# Changing an antibody against a Celeribacter polymer-forming protein

Target, the polymer-forming protein from Celeribacter: MINLRRVMDEDRVFSESGSYDGLIARDAVVQEGVELRLQGVVGGNLVVKRGALVYLDATVGGAIRNEGGRILPVRVLEAPFLESA

Starting antibody Fv (heavy chain HC and light chain LC, each numbered sequentially): VH: DVQLQESGPSLVKPSQTLSLTCSVTGDPDDFNVWSWIRKFPGNRLEYMGYVYDEEYTYYNPSLKSRISITRDTSKNQYYLDLNSVTTEDTATYYCANGSGDYWGQGTLVTVSA VL: DIVLTQSPATLSVTPGNSVSLSCRASQSVSLKLHWYQQKSHESPRLLIKAVFLRVSGIPSRFSGSGSGTDFTLSINSVETEDFGMYFCQQTREYPWTFGGGTKLEIK

Backbone model:
Amino acid sequence: MINLRRVMDEDRVFSESGSYDGLIARDAVVQEGVELRLQGVVGGNLVVKRGALVYLDATVGGAIRNEGGRILPVRVLEAPFLESA
Amino acid sequence: DVQLQESGPSLVKPSQTLSLTCSVTGDPDDFNVWSWIRKFPGNRLEYMGYVYDEEYTYYNPSLKSRISITRDTSKNQYYLDLNSVTTEDTATYYCANGSGDYWGQGTLVTVSA
Amino acid sequence: DIVLTQSPATLSVTPGNSVSLSCRASQSVSLKLHWYQQKSHESPRLLIKAVFLRVSGIPSRFSGSGSGTDFTLSINSVETEDFGMYFCQQTREYPWTFGGGTKLEIK
Repeated sequence: MINLRRVMDEDRVFSESGSYDGLIARDAVVQEGVELRLQGVVGGNLVVKRGALVYLDATVGGAIRNEGGRILPVRVLEAPFLESA
Repeated sequence: DVQLQESGPSLVKPSQTLSLTCSVTGDPDDFNVWSWIRKFPGNRLEYMGYVYDEEYTYYNPSLKSRISITRDTSKNQYYLDLNSVTTEDTATYYCANGSGDYWGQGTLVTVSA
Repeated sequence: DIVLTQSPATLSVTPGNSVSLSCRASQSVSLKLHWYQQKSHESPRLLIKAVFLRVSGIPSRFSGSGSGTDFTLSINSVETEDFGMYFCQQTREYPWTFGGGTKLEIK
């Protein structure tokens, strides 16, 4: 049996808008005002600060905590003609 | 503590609409994605779709426009409607939160003439 | 759709022995592969997220490995409460799909 678990980063703080589709070994923090498309894996908690906007399709190992931002499914961006509820 | 519980009829006739309710107690997480999954006889699981908060949905293309998932935040409930059912929709239906950390106990729905 | 093929379909084991359950994907799912346990008359229970992230409260005898298309759930020193069905699930690409399951039963 091969264990391919890789721990590449520790905590990650997103201070600039963009996208990320990698492995974050621990917590991810999305800072105030940042717009982020987040896919991939967060090993720990995801914390979304006031005024941040996260399009989320990551697997989060810990808790998802929204501290005054907005978290939306990433699918909203990738299918502009999908029906909303 | 977080608990999810399915409720609704256990028997539905073909061509009718299957309607189920998931009641949620506790505060599971801040992502607000609410899912329905079903398990057919023979142990095949199918992810049916989700509603995000009360606004956005995703539906498995295999269910096309037969499925509707909605939420009433004031009652802390969300719902499954599956139209035009056939015997192939006989399954155990589960509600679950988006991460899959919390599931209801499941409710068997039989579609039979 | 991404097909997940689990093998073997049934695995008979004497308590105390170790086992490995296989899940193979028809195309890469990167690390977006999860493992569930479902005991008789219970709902599915999430064991491991993203190949190797054990859910809080899951015993350390459960571990996962793999990446891309080949994944393994290992149970070290199986206990009697471990018997039941095990399913893998991928969430890399919609529609999210499950494997057909492996039944772990007492030998």

All structures and binding effects described here are computed predictions, and none has been measured in a laboratory.

## Mutant 1

Q: Is HC F31->K together with LC F52->V deleterious to binding? HC F31 rests against target L56, I64, I71, L72 and P73, and LC F52 against target L23.

A: Yes, it is predicted to be highly deleterious, so the starting sequence remains the working design. No reliable bound arrangement emerges. Placing a charged lysine in a hydrophobic patch is a likely cause, though the two changes cannot be separated.

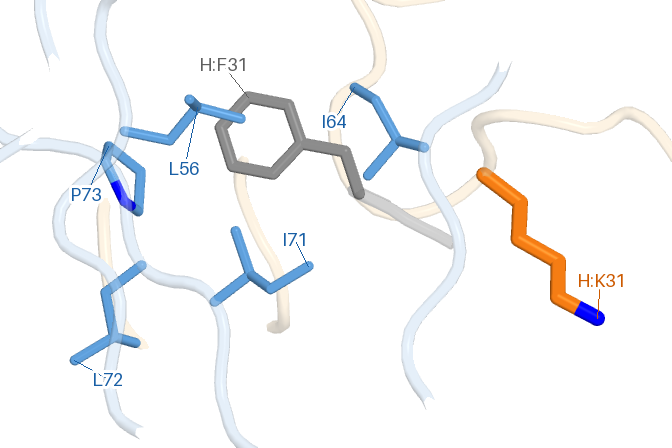
HC F31->K, overlaid on the earlier design's pose, with the old side chain in gray, the new one in orange, and target L56, I64, I71, L72 and P73 in blue. Only one of the repeated predictions is pictured each time, with dashes for its possible hydrogen bonds; the text counts only contacts that most of the models share.

## Mutant 2

Q: Say we make LC L31->I, where the CDR-L1 leucine touches target V41. Gain, loss, or no real change in binding?

A: A large predicted loss, and the change is dropped. The antibody cannot be placed on the target with confidence. Isoleucine is the same size as leucine but branches closer to the backbone, which may crowd the loop or spoil its fit.

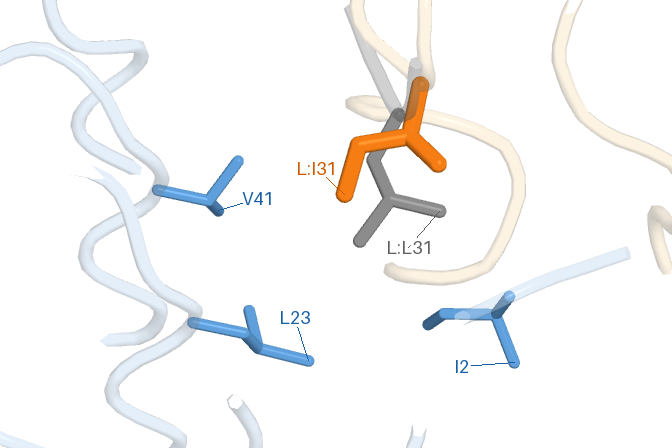
LC L31->I beside target I2, L23 and V41.

## Mutant 3

Q: If the binder carries HC D29->Y and LC K49->T, does binding get stronger? HC D29 only grazes target I64, while the framework residue LC K49 lies against target T59 and hydrogen-bonds to the backbone of target V60.

A: No, it is predicted to weaken sharply, and neither change is kept. There is no dependable model of the complex. Threonine is probably too short to make the lysine's hydrogen bond, although the bulky tyrosine could also contribute.

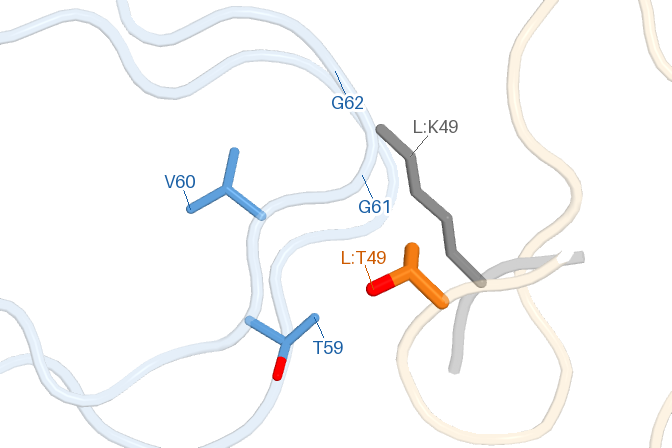
LC K49->T beside target T59, V60, G61 and G62.

## Mutant 4

Q: Is HC F31->I on its own deleterious? This CDR-H1 phenylalanine sits among target L56, I64, I71, L72 and P73.

A: Yes, severely so in the prediction, and the phenylalanine stays. The mutant has no convincing binding position. Isoleucine is still hydrophobic, so the patch seems to need something more, probably the reach and flat face of an aromatic ring.

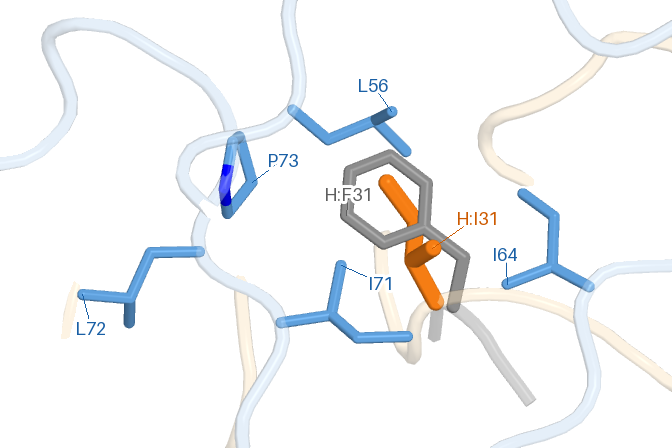
HC F31->I among target L56, I64, I71, L72 and P73.

## Mutant 5

Q: Say we introduce LC L53->F in CDR-L2, where the leucine contacts target G43. Gain, loss, or no real change?

A: A predicted gain, and this mutant becomes the working design. The ring keeps target G43 and also reaches target L23, A25 and V41. The antibody shifts, letting HC D29 touch target A63 and hydrogen-bond to the backbone of target I64. Both the wider nonpolar coverage and the new seating may help.

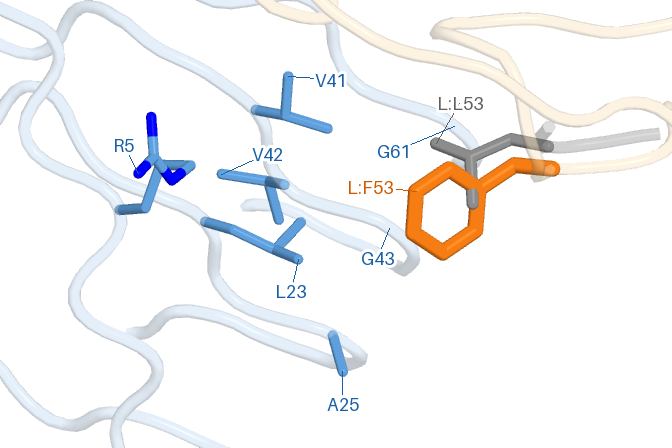
LC L53->F with nearby target residues, including L23, A25, V41 and G43.

## Mutant 6

Q: If the binder carries HC G98->S, at a CDR-H3 position with no persistent target contact, does binding get stronger?

A: Yes, it is predicted to strengthen, and the change joins LC F53 in the working design. The serine makes no lasting contact either, but the antibody moves. HC E55 gains packing and a salt bridge with target R75, HC Y56 trades target V76 for P73, and HC D29 leaves target A63. The effect appears indirect, perhaps because serine restricts a loop that glycine leaves flexible.

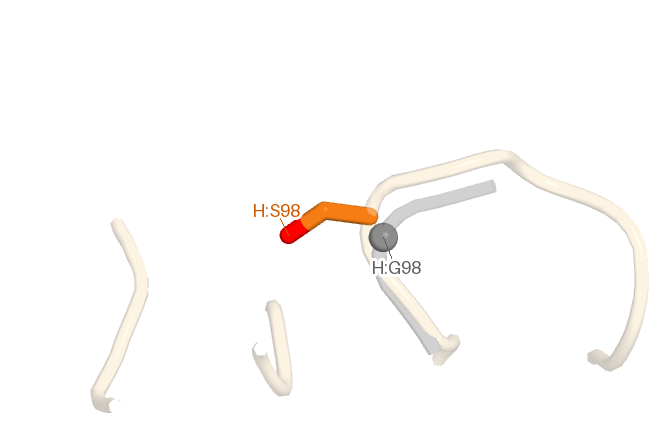
HC G98->S, with no target residue near enough to be drawn.

## Mutant 7

Q: Is LC F53->L combined with LC R54->K deleterious? In the working design, LC F53 covers target L23, V41 and G43, while LC R54 has no regular target contact.

A: No, it is predicted to be about neutral, and the working design stands. The leucine retains only target G43, and the new lysine makes no stable contact. LC K32 picks up target A58, while HC E55 loses its packing against target R75. The ring's advantage may depend on its surroundings, or the second change may offset its removal.

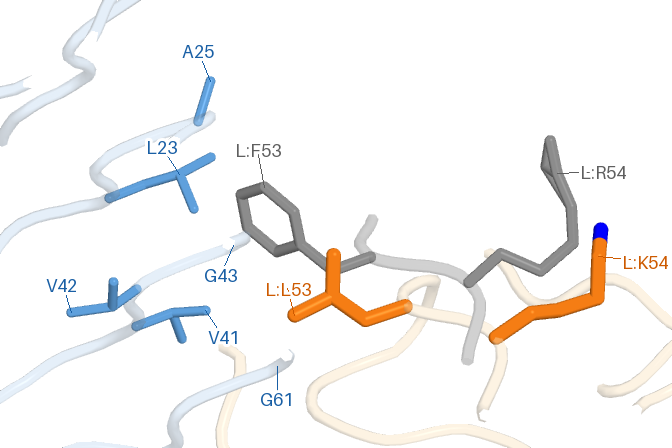
LC F53->L and LC R54->K with target residues including L23, A25, V41 and G43.

## Mutant 8

Q: Say we put LC K32->L into the binder. This CDR-L1 lysine lies along target G40 and T59 and hydrogen-bonds to the backbone of target D57. Gain, loss, or no real change?

A: A large computed loss, so the lysine is retained. The bound arrangement becomes uncertain. Leucine offers nonpolar surface but has no side-chain donor for a backbone carbonyl, which suggests that the lysine's length and polar tip matter.

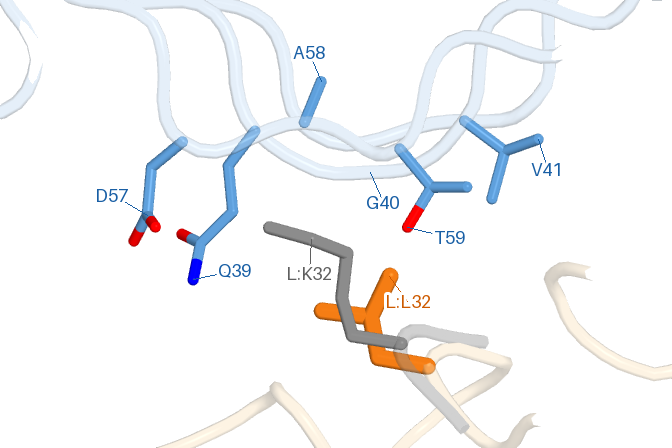
LC K32->L near target Q39, G40, V41, D57, A58 and T59.

## Mutant 9

Q: If the binder carries LC A50->Y, replacing a CDR-L2 alanine that nestles against target V41 and T59, does binding get stronger?

A: No, it is expected to become much weaker, and the change is discarded. No trustworthy placement on the target is found. The alanine's methyl group probably occupies a tight space that cannot take a tyrosine ring.

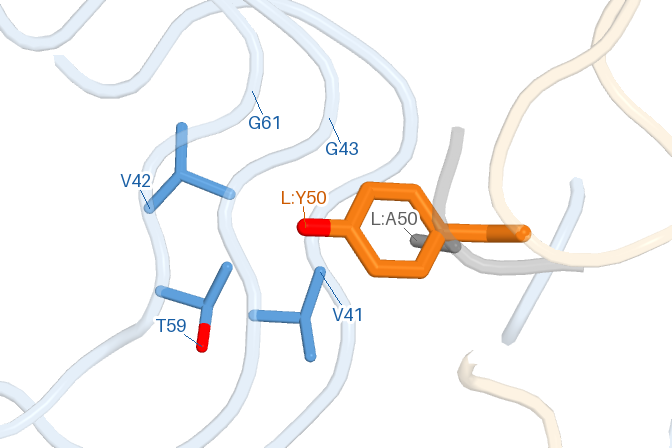
LC A50->Y near target V41, V42, G43, T59 and G61.

## Mutant 10

Q: Is LC K32->S together with LC F53->L deleterious? LC K32 touches target G40 and T59 and bonds to the target D57 backbone, and LC F53 rests on target L23, V41 and G43.

A: Yes, predicted binding falls steeply, and neither change is carried forward. The serine holds no steady contact, and the leucine keeps only target G43. As the antibody shifts, LC L31 meets target V41 and LC F52 meets target L23, but HC Y52 loses target L72 and HC E55 loses its packing and salt bridge with target R75. Since LC F53->L is tolerated in mutant 7, the shortened side chain at LC 32 is the likelier cause.

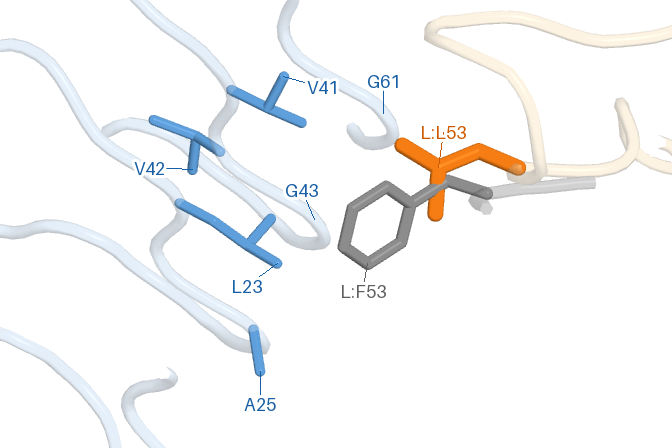
LC F53->L with target residues including L23, A25, V41 and G43.

## Mutant 11

Q: Say we make HC V33->A, where the CDR-H1 valine just brushes target P73. Gain, loss, or no real change?

A: A large loss in the prediction, so the valine stays. The alanine has no consistent target contact. HC Y56 gives up target L72 and gains V76, and HC E55 loses its packing and salt bridge with target R75. The valine's faint contact does not explain so large an effect; it may instead support neighbouring binder residues.

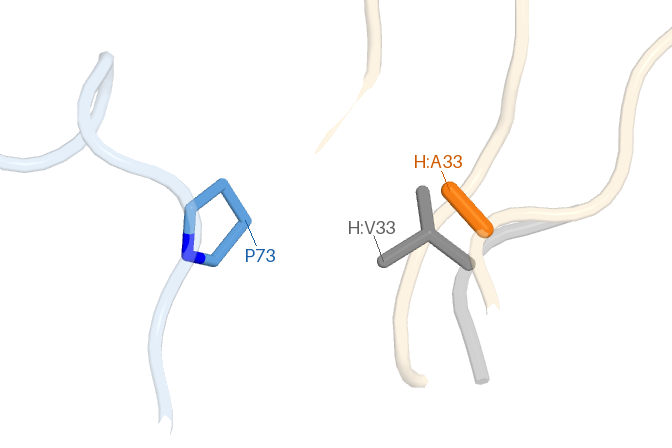
HC V33->A beside target P73.

## Mutant 12

Q: If the binder carries HC F31->L and LC Y94->D, does binding get stronger? HC F31 contacts target L56, I64, I71, L72 and P73, while LC Y94 in CDR-L3 only skims target D57.

A: No, modelled binding weakens greatly, and both changes are dropped. The leucine reaches only target I64 and P73, while the aspartate forms a salt bridge with target R75. Other contacts rearrange: LC K32 gains a hydrogen bond to the target Q39 backbone, for example, but HC D29 and HC D30 lose packing against target I64 and R65, respectively. Poorer filling of the hydrophobic patch would agree with mutant 4, although the aspartate may share the blame.

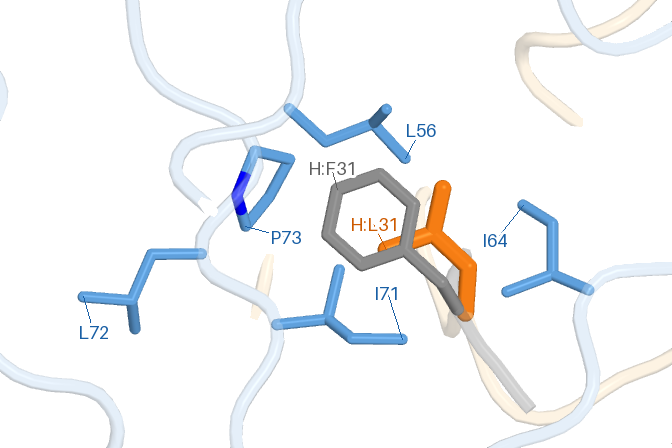
HC F31->L among target L56, I64, I71, L72 and P73.

## Mutant 13

Q: Is LC A50->V deleterious? The alanine sits against target V41 and T59.

A: Yes, it is predicted to be very damaging, and the alanine is kept. As with tyrosine here, the complex cannot be modelled reliably. Even a modest, branched enlargement seems to be too much, which supports the idea of a tight fit.

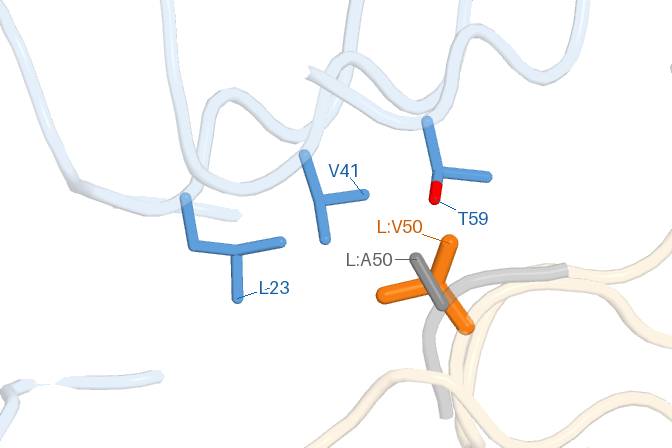
LC A50->V near target L23, V41 and T59.

## Mutant 14

Q: Say we introduce LC K49->H, replacing the lysine that touches target T59 and hydrogen-bonds to the target V60 backbone. Gain, loss, or no real change?

A: A large predicted loss, leaving the working design as it is. The histidine contacts target G61 and makes neither of the lysine's interactions. LC K32 and LC A50 also lose touch with target T59. A shorter, stiffer side chain probably cannot reach the same backbone group, and its ring may disturb the packing nearby.

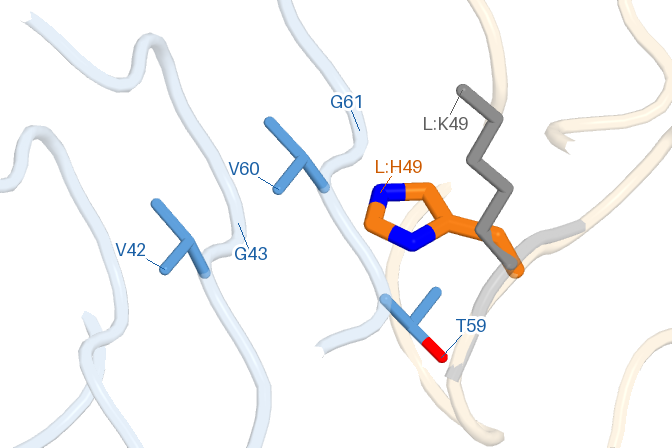
LC K49->H near target V42, G43, T59, V60 and G61.

## Mutant 15

Q: If the binder carries LC K49->N, replacing the same lysine at target T59 and V60, does binding get stronger?

A: No, it is computed to be far weaker, and the lysine again stays. Asparagine makes only glancing contact with target T59, V60 and G61. HC D29 gains target A63, while HC E55 parts from target R75. Asparagine can donate hydrogen bonds, so the likely problem is reach, as with threonine and histidine.

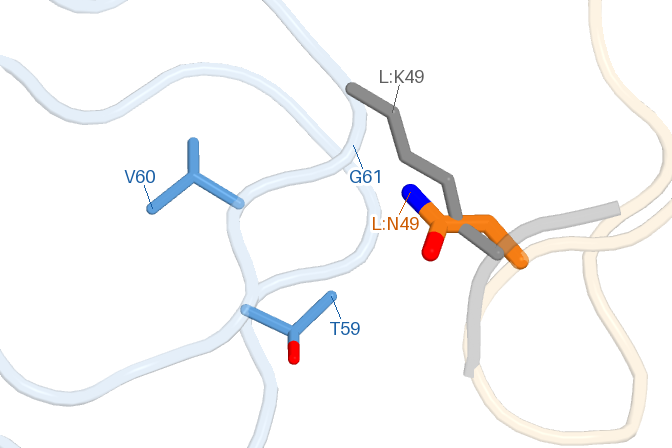
LC K49->N beside target T59, V60 and G61.

## Mutant 16

Q: Is HC F31->Y together with HC S99->Q deleterious? HC F31 lies against target L56, I64, I71, L72 and P73, while HC S99 in CDR-H3 has no lasting target contact.

A: No, it is predicted to be advantageous, and both changes enter the working design. The tyrosine preserves the phenylalanine's contacts. The glutamine touches target T59 and V60 and hydrogen-bonds to the backbone of target A58 and V60, while HC E55 loses its packing against target R75. The longer amide side chain plausibly helps by reaching backbone groups that serine cannot, but neither change is tested alone.

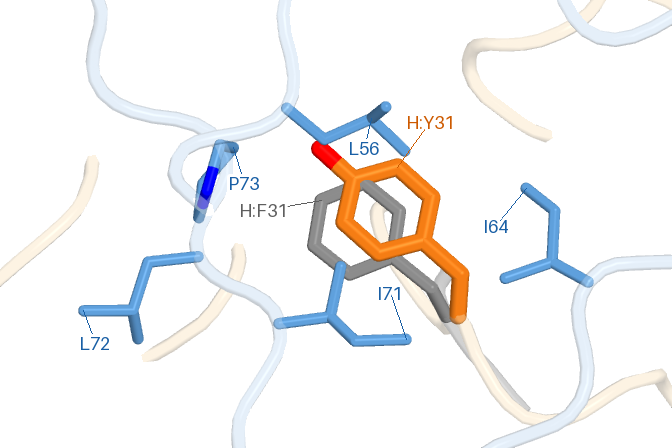
HC F31->Y among target L56, I64, I71, L72 and P73.

## Mutant 17

Q: Say we make HC Q99->F, where the glutamine contacts target T59 and V60 and bonds to the backbone of target A58 and V60. Gain, loss, or no real change?

A: A large loss in predicted binding, so the glutamine is retained. The ring touches target T59, V60 and I64, but the glutamine's hydrogen bonds are gone. LC K49 gains a bond to the target G61 backbone, and HC Y52 loses target L72. Extra nonpolar contact apparently cannot make up for leaving those backbone groups without their partner.

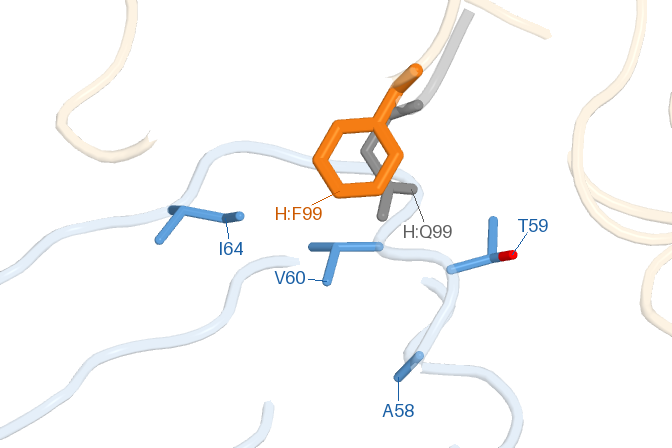
HC Q99->F near target A58, T59, V60 and I64.

## The final design

The best design is mutant 16, which carries HC F31->Y, HC G98->S, HC S99->Q and LC L53->F. It is predicted to bind far better than the starting antibody, and its interface is modelled with confidence.

Final sequence: VH: DVQLQESGPSLVKPSQTLSLTCSVTGDPDDYNVWSWIRKFPGNRLEYMGYVYDEEYTYYNPSLKSRISITRDTSKNQYYLDLNSVTTEDTATYYCANSQGDYWGQGTLVTVSA VL: DIVLTQSPATLSVTPGNSVSLSCRASQSVSLKLHWYQQKSHESPRLLIKAVFFRVSGIPSRFSGSGSGTDFTLSINSVETEDFGMYFCQQTREYPWTFGGGTKLEIK

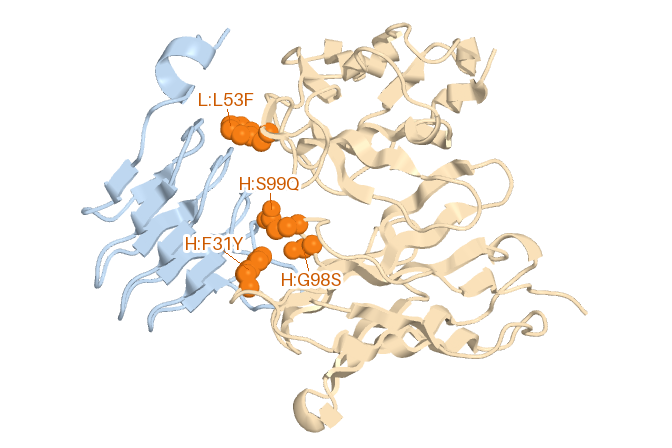
The whole final complex, with the target in pale blue, the binder in pale orange, and the side chains that differ from the start as orange spheres.

## What this target wants from a binder

The predictions favor an aromatic ring at HC 31, against the hydrophobic patch of target L56, I64, I71, L72 and P73. Phenylalanine and tyrosine both cover it, whereas mutants carrying isoleucine, leucine or lysine fare much worse. In the final model, HC Y50, HC Y52 and HC Y56 line the patch's edge, and HC D29 and HC D30 hydrogen-bond to the adjoining target backbone.

Along the target loop from D57 to V60, the predictions favor long side chains that donate hydrogen bonds to the backbone: lysine at LC 32 and LC 49, and glutamine at HC 99. Shorter or purely nonpolar replacements are best avoided. LC 50 is best left as alanine, since both valine and tyrosine appear too large beside target V41 and T59.

Phenylalanine at LC 53 suits the surface around target L23, A25, V41 and G43, though leucine does about as well when paired with LC R54->K. The predictions also favor serine over glycine at HC 98, valine over alanine at HC 33, and leucine over isoleucine at LC 31, so a position with little direct contact should not be assumed free to change.